The target is the toxin component of a bacterial toxin-antitoxin system.

Target sequence: MRLKILADESVDFRIVTNLMNEGFEVISVLKEYQGIQDREVLELAHRFEALLLTEDKDFGEWVFAHKFRQTSVIFLRYYASEIEHIRRSVIKVLREHNVSLYGKFVVVTVKKIRIREIL

Starting minibinder: QVDVSEYLKFNVDQLAVILMFLLEKNPDLAEAIMEVIVEKVGKEPYSREDLRDIIEEAFYPSGRDPKLRAEMERLFDEAVKANDEYKARQ

Predicted structure:
């Protein structure tokens, strides 16, 4: 069983490329579905049974506060100067937790990775 | 006059994530959520370390904004006070 990752347009493409080079299955909204709305991205994540990878605060609002609870999310929070560290943190969480990340809301910073049940 | 009734079901860790998304987009609701956090922390035990970790995450990466840093420290101080008072009553 392998993770499927849907990276929305907000994710720095250096991170997307790094994940692909590490052998992860990544679907890039920027490359394949450019210009779709946030709700449509959530629908794609559900359809593909994918973890949504995002830096966009609006997705957190949709998933957590508006009860789109079916979407597994990895939310990245970092300063631009931290790009090299954050991409290693993302790989670490994906390797350590794998399919157990489905149904979770994950916040990744360079300081900590916190994993929560969506509900 | 901010209605927080939909948020009362969440635990403190979940409320901190909600706060993170609201700080810039809806400051009035964010302030109300901080009040809910302090209230809930006053009703069950937390370690000081847990409160620090939860609250710092809510304000990450805003370390360059002194106003948001001050808000974070105020929330932390209030949460610790509320939790200490709860523990003193047990």
């Amino acid at each position: 069983m392998r993770l499927k990752i849907l990276a929305d347009e907000s994710v720095d493409f250096r991170i997307v490329t790094n994940l692909m080079n590490e052998g992860f299955e990544v679907i890039s909204v920027l490359k394949e579905y450019q210009g779709i709305q946030d709700r449509e991205v959530l629908e794609l994540a559900h359809r593909f049974e994918a973890l949504l990878l995002t830096e966009d605060k609006d997705f957190g609002e949709w998933v957590f506060a508006h009860k789109f609870r079916q979407t597994s999310v990895i939310f990245l929070r970092y300063y631009a100067s931290e790009i090299e560290h954050i991409r290693r943190s993302v790989i670490k969480v994906l390797r350590e937790h794998n399919v157990s990340l489905y149904g979770k809301f994950v916040v990744v910073t360079v300081k900590k990775i916190r994993i929560r049940e969506i509900l | 006059q901010v209605d927080v009734s939909e948020y009362l079901k969440f635990n403190v860790d979940q409320l901190a994530v909600i706060l993170m998304f609201l700080l810039e987009k809806n400051p009035d609701l964010a302030e109300a959520i901080m009040e809910v956090i302090v209230e809930k922390v006053g009703k069950e035990p937390y370690s000081r370390e847990d409160l620090r970790d939860i609250i710092e995450e809510a304000f990450y990466p805003s370390g360059r904004d002194p106003k948001l840093r001050a808000e974070m420290e105020r929330l932390f101080d209030e949460a610790v006070k509320a939790n200490d008072e709860y523990k003193a009553r047990q």

Every structure and every effect on binding here is a computed estimate rather than a measurement.

Problem: Would D50Y and S62D make the starting binder better or worse at binding the target?

Solution: Better, by prediction, and this mutant becomes the current lead. Neither original residue has a lasting contact with the target. Now the binder's loop residue D62 forms a salt bridge with target K57, while Y50, in helix 3, grazes target R114. The charge pair is a plausible reason for the gain, though the edits arrive together.

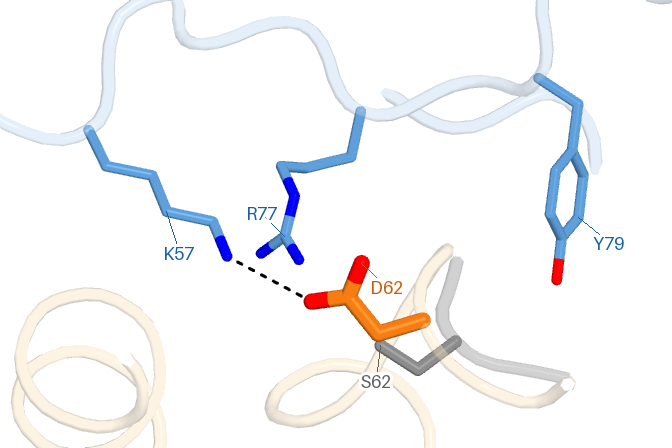
S62D near target K57, R77 and Y79, with the old side chain in gray, the new one in orange and target residues in blue. Only one of the repeated predictions is pictured each time, with dashes for its possible hydrogen bonds; some don't hold up in repeat predictions, and the text doesn't count them.

Problem: Compared with the current lead, does the mutant with Q14N, D53R, P61G and D65S have improved binding?

Solution: No, predicted binding is on a par, so the lead stays. In a shifted pose, binder N14 hydrogen-bonds to target R116. However, D53R turns a salt bridge with target K112 into a meeting of like charges, and P61G gives up contacts with target R77, Y78 and Y79. Binder position 65 stays out of contact. Gains and losses may cancel.

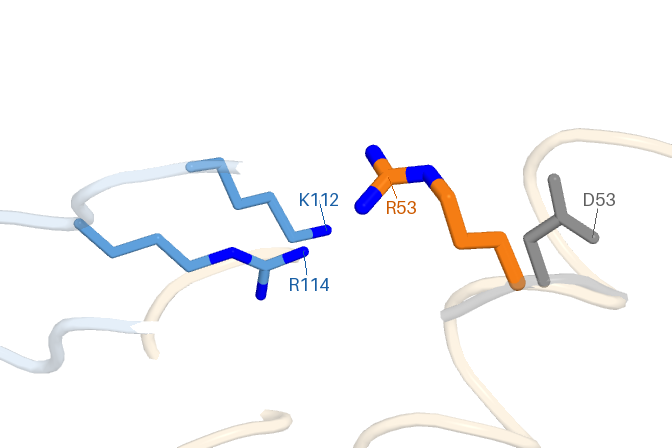
D53R beside target K112 and R114, with the old binder laid onto the new pose.

Problem: Is the mutant with Y7F and P61G likely to gain or lose affinity?

Solution: Likely neither; predicted affinity holds, and the lead is unchanged. Binder position 7 has no settled partner with either ring. G61 loses proline's packing but keeps the backbone hydrogen bond to target Y79, which suggests that the proline ring is dispensable.

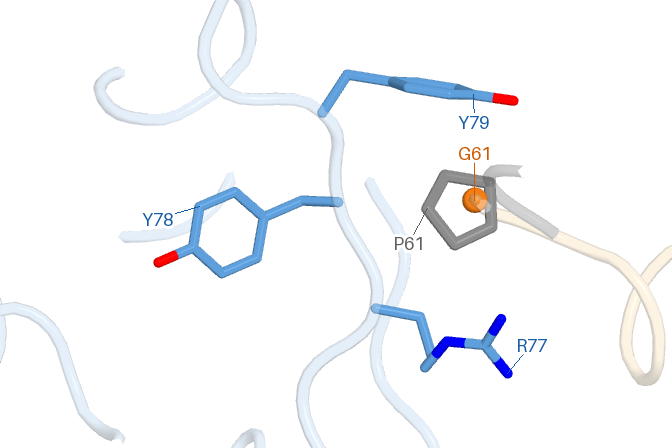
P61G beside target R77, Y78 and Y79.

Problem: Would Q14D with P61G strengthen or weaken the binder's hold on the target?

Solution: Neither, in the prediction, and the lead stays. Binder Q14 only brushes target L119, whereas D14 forms a salt bridge with target R116. That gain may be offset, since G61 now merely grazes target R77 and binder V17 leaves target F64 and F105.

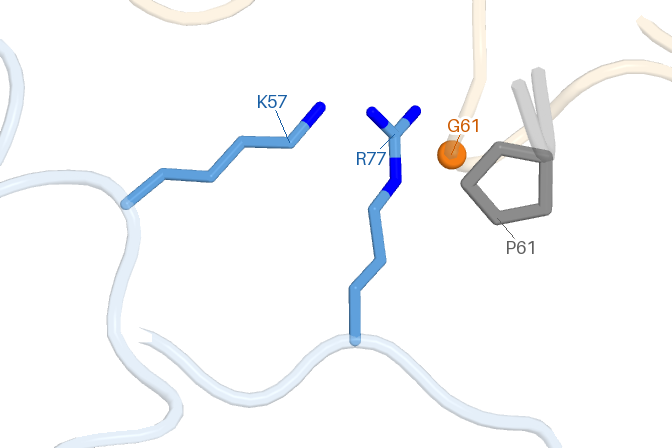
P61G near target K57 and R77, with the old binder overlaid on the new pose.

Problem: Do Y50D and L68Y improve on the current lead?

Solution: No, predicted binding declines. Restoring binder D50 removes a faint contact with target R114, and position 68, in helix 4, is off the interface before and after. These contacts do little to explain the loss.

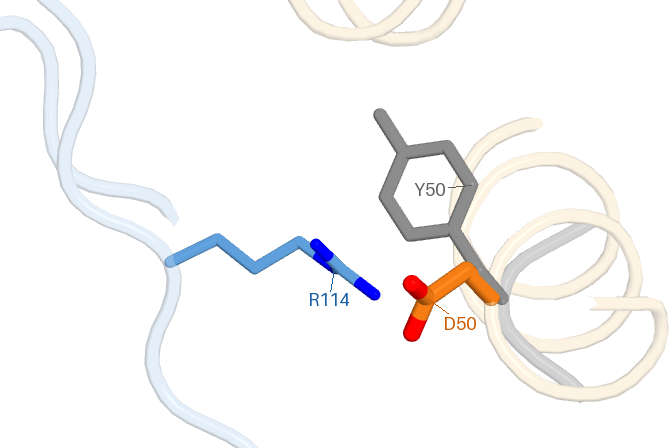
Y50D near target R114.

Problem: Should we expect I18T and Y60F to raise or lower affinity?

Solution: Affinity is expected to fall. Binder position 18, in helix 1, still rests on target F64, though threonine offers less nonpolar surface. In the binder's loop, Y60 lies against target R77, Y79 and T109 and hydrogen-bonds to target E82, but F60 keeps none of this. The tyrosine hydroxyl may help seat the loop, although I18T could share the blame.

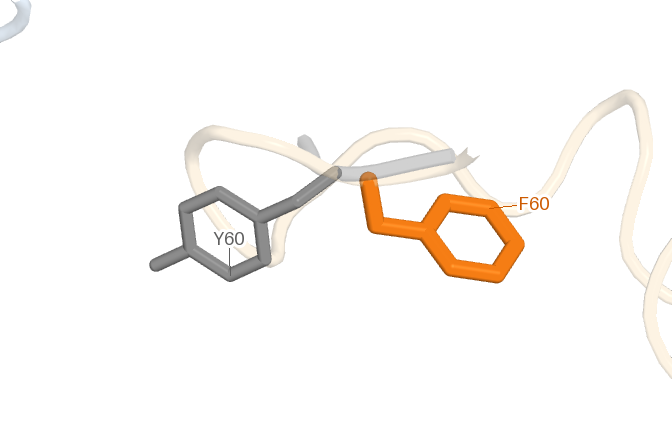
Y60F, with the old binder laid onto the new pose and no target residue close enough to draw.

Problem: Would Y50E and E57D leave this binder better or worse off?

Solution: Worse, by prediction. Binder E57, in helix 3, lies against target V107 and pairs with target R114 and R116. The shorter D57 pairs with K112 and R114 instead and loses V107, so reach may matter as well as charge. Y50E also removes the light touch on target R114.

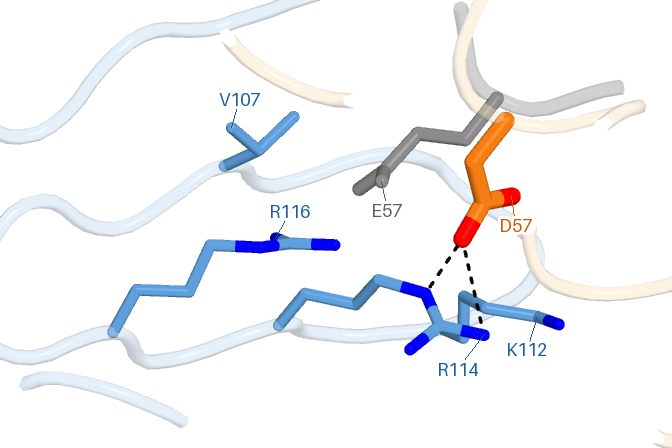
E57D among target V107, K112, R114 and R116.

Problem: Against the current lead, does combining Y7F, Q14D, F21I and P61G improve binding?

Solution: Yes, predicted binding improves greatly, and all four edits pass into the current lead. Binder F7 now settles on target F64, D14 forms a salt bridge with target R116, and G61 keeps the backbone hydrogen bond to target Y79. In helix 1, I21 retains phenylalanine's contacts with target G60, F75 and F105 while letting go of K57 and F64.

Perhaps a smaller, branched side chain lets the helix sit more comfortably on this hydrophobic patch. The other edits were neutral in earlier pairs, which points toward F21I, but it is never tested alone and the combination may be what counts.

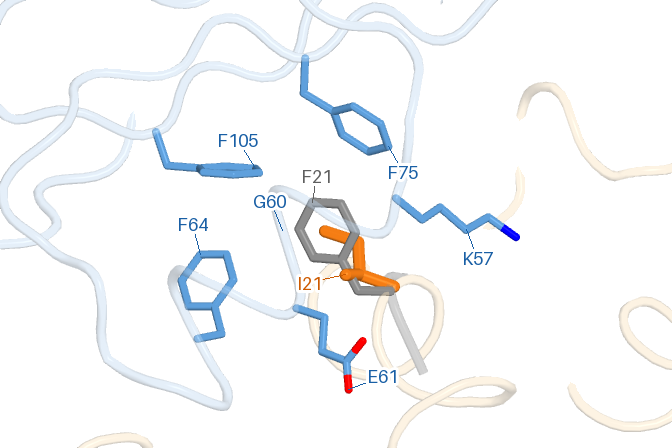
F21I among target K57, G60, E61, F64, F75 and F105.

Problem: Is a mutant carrying E6V, N11D, D13R and L22H likely to gain or lose affinity?

Solution: It is predicted to lose a great deal. Binder D13 pairs with target R114 and R116, whereas R13 brings positive charge close to target K112 and R114. E6V also removes a salt bridge with target R69. Binder D11 gains one with target R114, and H22 stays against target E61. A poorer charge match with this basic surface is a likely cause.

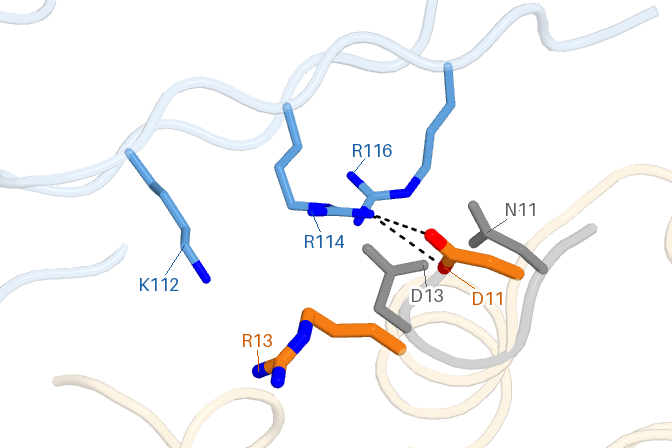
D13R and N11D near target K112, R114 and R116.

Problem: Hypothetically, would F10Y and L22K leave this design worse at binding the target, or better?

Solution: Far worse, in the prediction. Binder position 10 moves from skimming target F64 and E117 to resting on L119, and K22 adds a salt bridge to the existing contact with target E61. Both look helpful locally, but binder F7 leaves target F64 and binder E6 loses target R69. Disturbing the binder's N-terminal loop may cost more than the new contacts return.

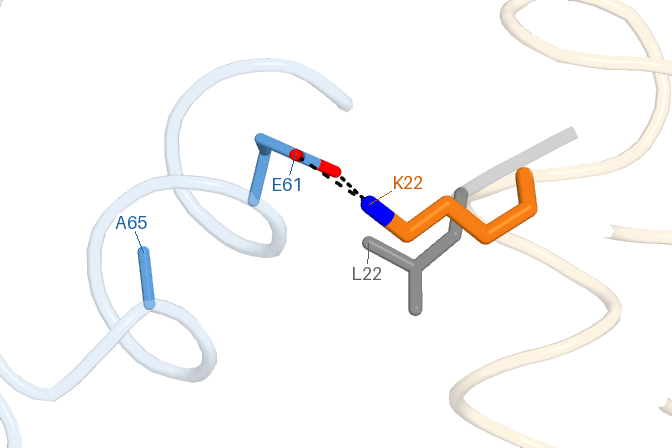
L22K beside target E61 and A65.

Problem: Does the mutant with D14Q, I37L, E57D and D62S bind better than the current lead?

Solution: No, computed binding declines sharply. Binder Q14 still touches target R116 but cannot form a salt bridge, and S62 gives up the bridges to target K57 and R77. D57 gains bridges to target K112 and R114, while position 37, in helix 2, stays away from the target. The lost acids probably matter, though neither is isolated.

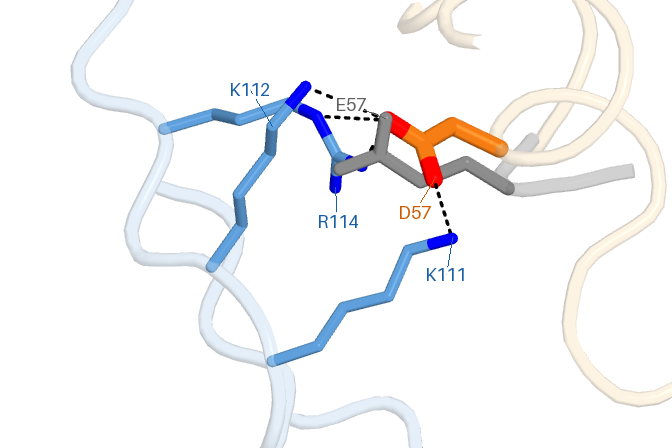
E57D near target K111, K112 and R114.

Problem: Are N26Q and D62N likely to add affinity or take it away?

Solution: They are predicted to take it away. Binder N26 hardly reaches target E61 and A65, while the longer Q26 lies against both and hydrogen-bonds to E61. Meanwhile, N62 loses the salt bridges to target K57 and R77. Asparagine is about the size of aspartate, so charge seems to be what position 62 supplies.

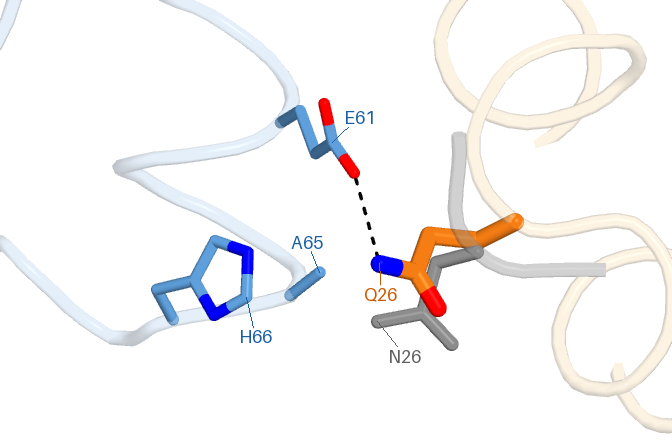
N26Q beside target E61, A65 and H66.

Problem: Would E57V and Y60P make this a better or worse binder?

Solution: Much worse, by prediction. Binder Y60 spreads across target Y78, Y79, E82, T109 and V110, but P60 touches only R77. Proline lacks both the aromatic ring and a backbone NH, and it may distort the loop, since neighboring G61 loses its hydrogen bond to target Y79. V57 also gives up the contact with target K112.

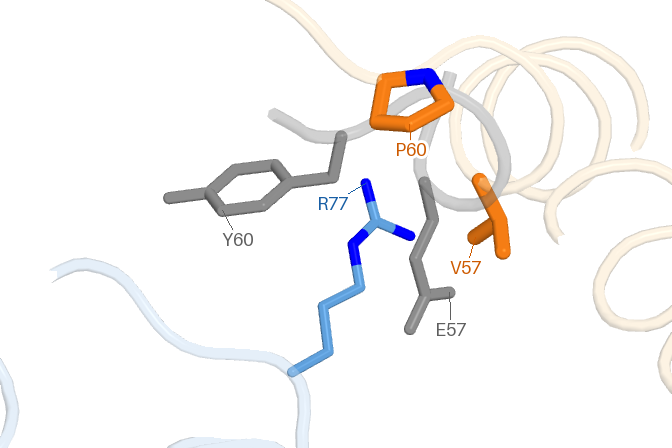
Y60P and E57V near target R77, with the old binder overlaid on the new pose.

Problem: Relative to the current lead, is binding improved by E24L and A58Y?

Solution: No, modelled binding declines. Binder L24 loses only a glancing contact with target K57. Y58 keeps alanine's backbone hydrogen bond to target R77 and adds contacts with target V107, T109 and R114. However, binder Y60 loses its hydrogen bond to target E82 and its packing against V110, so the new ring may unsettle a more useful one.

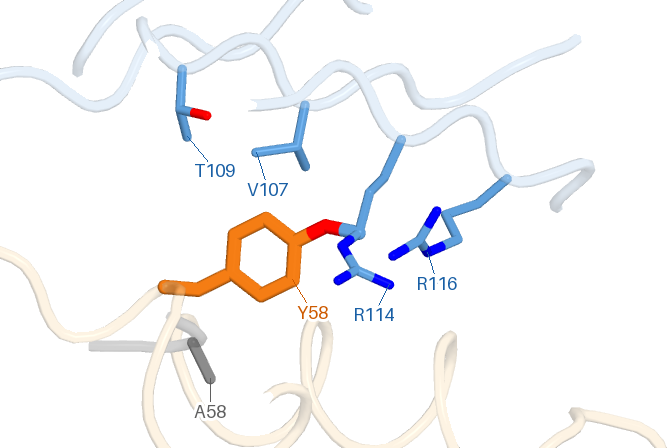
A58Y among target V107, T109, R114 and R116.

Problem: Is the mutant with D14Q and L22V likely to gain or lose affinity?

Solution: A loss is predicted. The pose shifts, and binder Q14 trades the salt bridge with target R116 for contacts with target F64 and I118. The shorter V22 no longer reaches target E61, and binder E6 and D13 lose their bridges to target R69 and R114, respectively. Either edit could loosen the placement of helix 1.

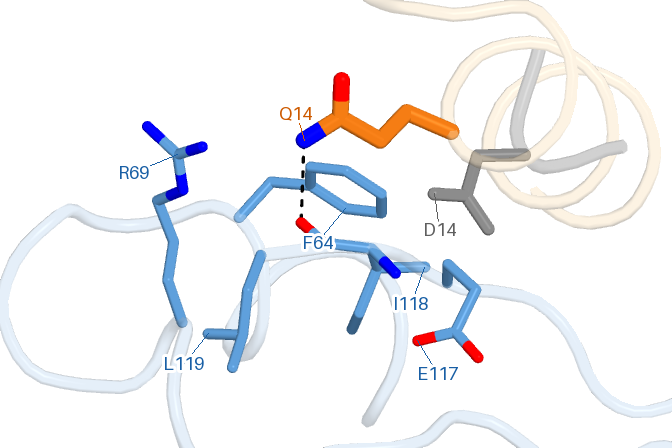
D14Q near target F64, R69, E117, I118 and L119, with the old binder laid onto the new pose.

Problem: Would D13E and G63L tighten or loosen the binder's grip on the target?

Solution: They are predicted to tighten it, and both edits join the current lead. Binder E13 keeps the salt bridge with target R114 but drops the one with R116. Where G63 only grazes target Y79, L63 makes a backbone hydrogen bond to it, and binder R64 settles against the same tyrosine. Binder E24 also pairs with target K57. Replacing a flexible glycine may steady the loop, though the credit cannot be divided between the edits.

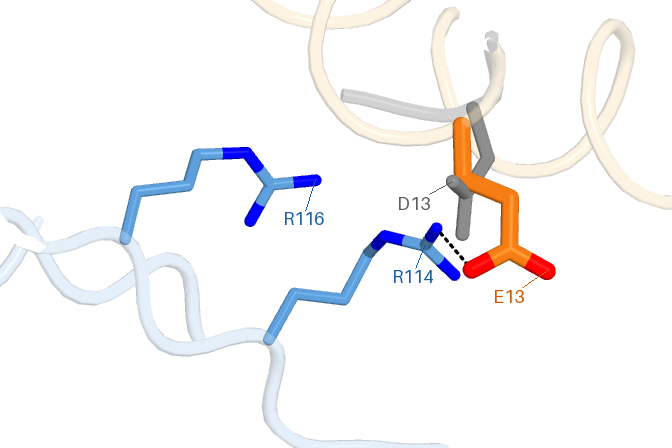
D13E beside target R114 and R116.

Problem: Compared with the current lead, do F7L, I18M, E57R and Y60H improve binding?

Solution: No, predicted binding declines steeply. The mutant cannot be placed reliably on the target, so its contacts are unknown. In the lead, binder F7 and I18 rest on target F64, E57 meets target T109 and K112, and Y60 sits by target Y79 and E82. Changing all these sites, with a charge reversal beside a lysine, plausibly removes too much support.

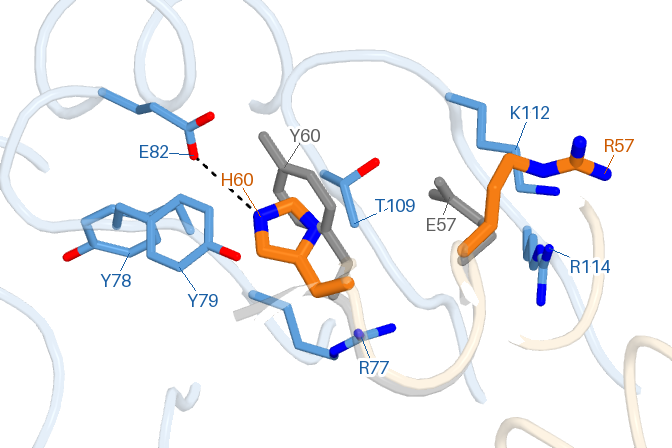
Y60H and E57R with target R77, Y78, Y79, E82, T109, K112 and R114.

The best design overall carries Y7F, D13E, Q14D, F21I, D50Y, P61G, S62D and G63L. It is predicted to bind far better than the start, and its interface is modelled with confidence.

Final sequence: QVDVSEFLKFNVEDLAVILMILLEKNPDLAEAIMEVIVEKVGKEPYSREYLRDIIEEAFYGDLRDPKLRAEMERLFDEAVKANDEYKARQ

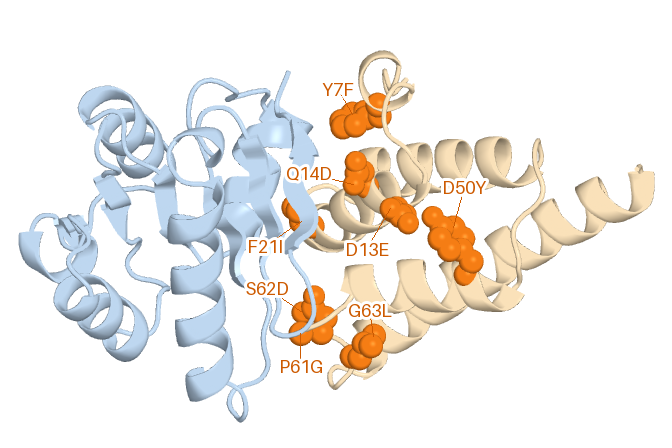
The final complex, with the target in pale blue, the binder in pale orange and side chains that differ from the start as orange spheres.

So what does this target want from a binder? The predictions favor acids facing its basic residues: binder E6 at target R69, E13 at R114, D14 at R116, E24 at K57, and D62 at K57 and R77. They also favor glutamate at binder position 57, beside target T109 and K112. Every mutant that replaces it does worse, though always alongside other edits.

On the target's hydrophobic surface, they favor binder F7 and I18 against F64, and a compact I21 against G60, F75 and F105, with binder L22 kept beside target E61. In the binder's loop, they favor tyrosine at 60, which offers both broad packing and a hydrogen bond to target E82, while G61 and L63 hold target Y79 through backbone hydrogen bonds.

The predictions argue against positive charge facing target K112 and R114, against neutralizing binder D14 or D62, and against replacing binder Y60. They also disfavor edits that win a new local contact while pulling binder F7 or Y60 away from its partners.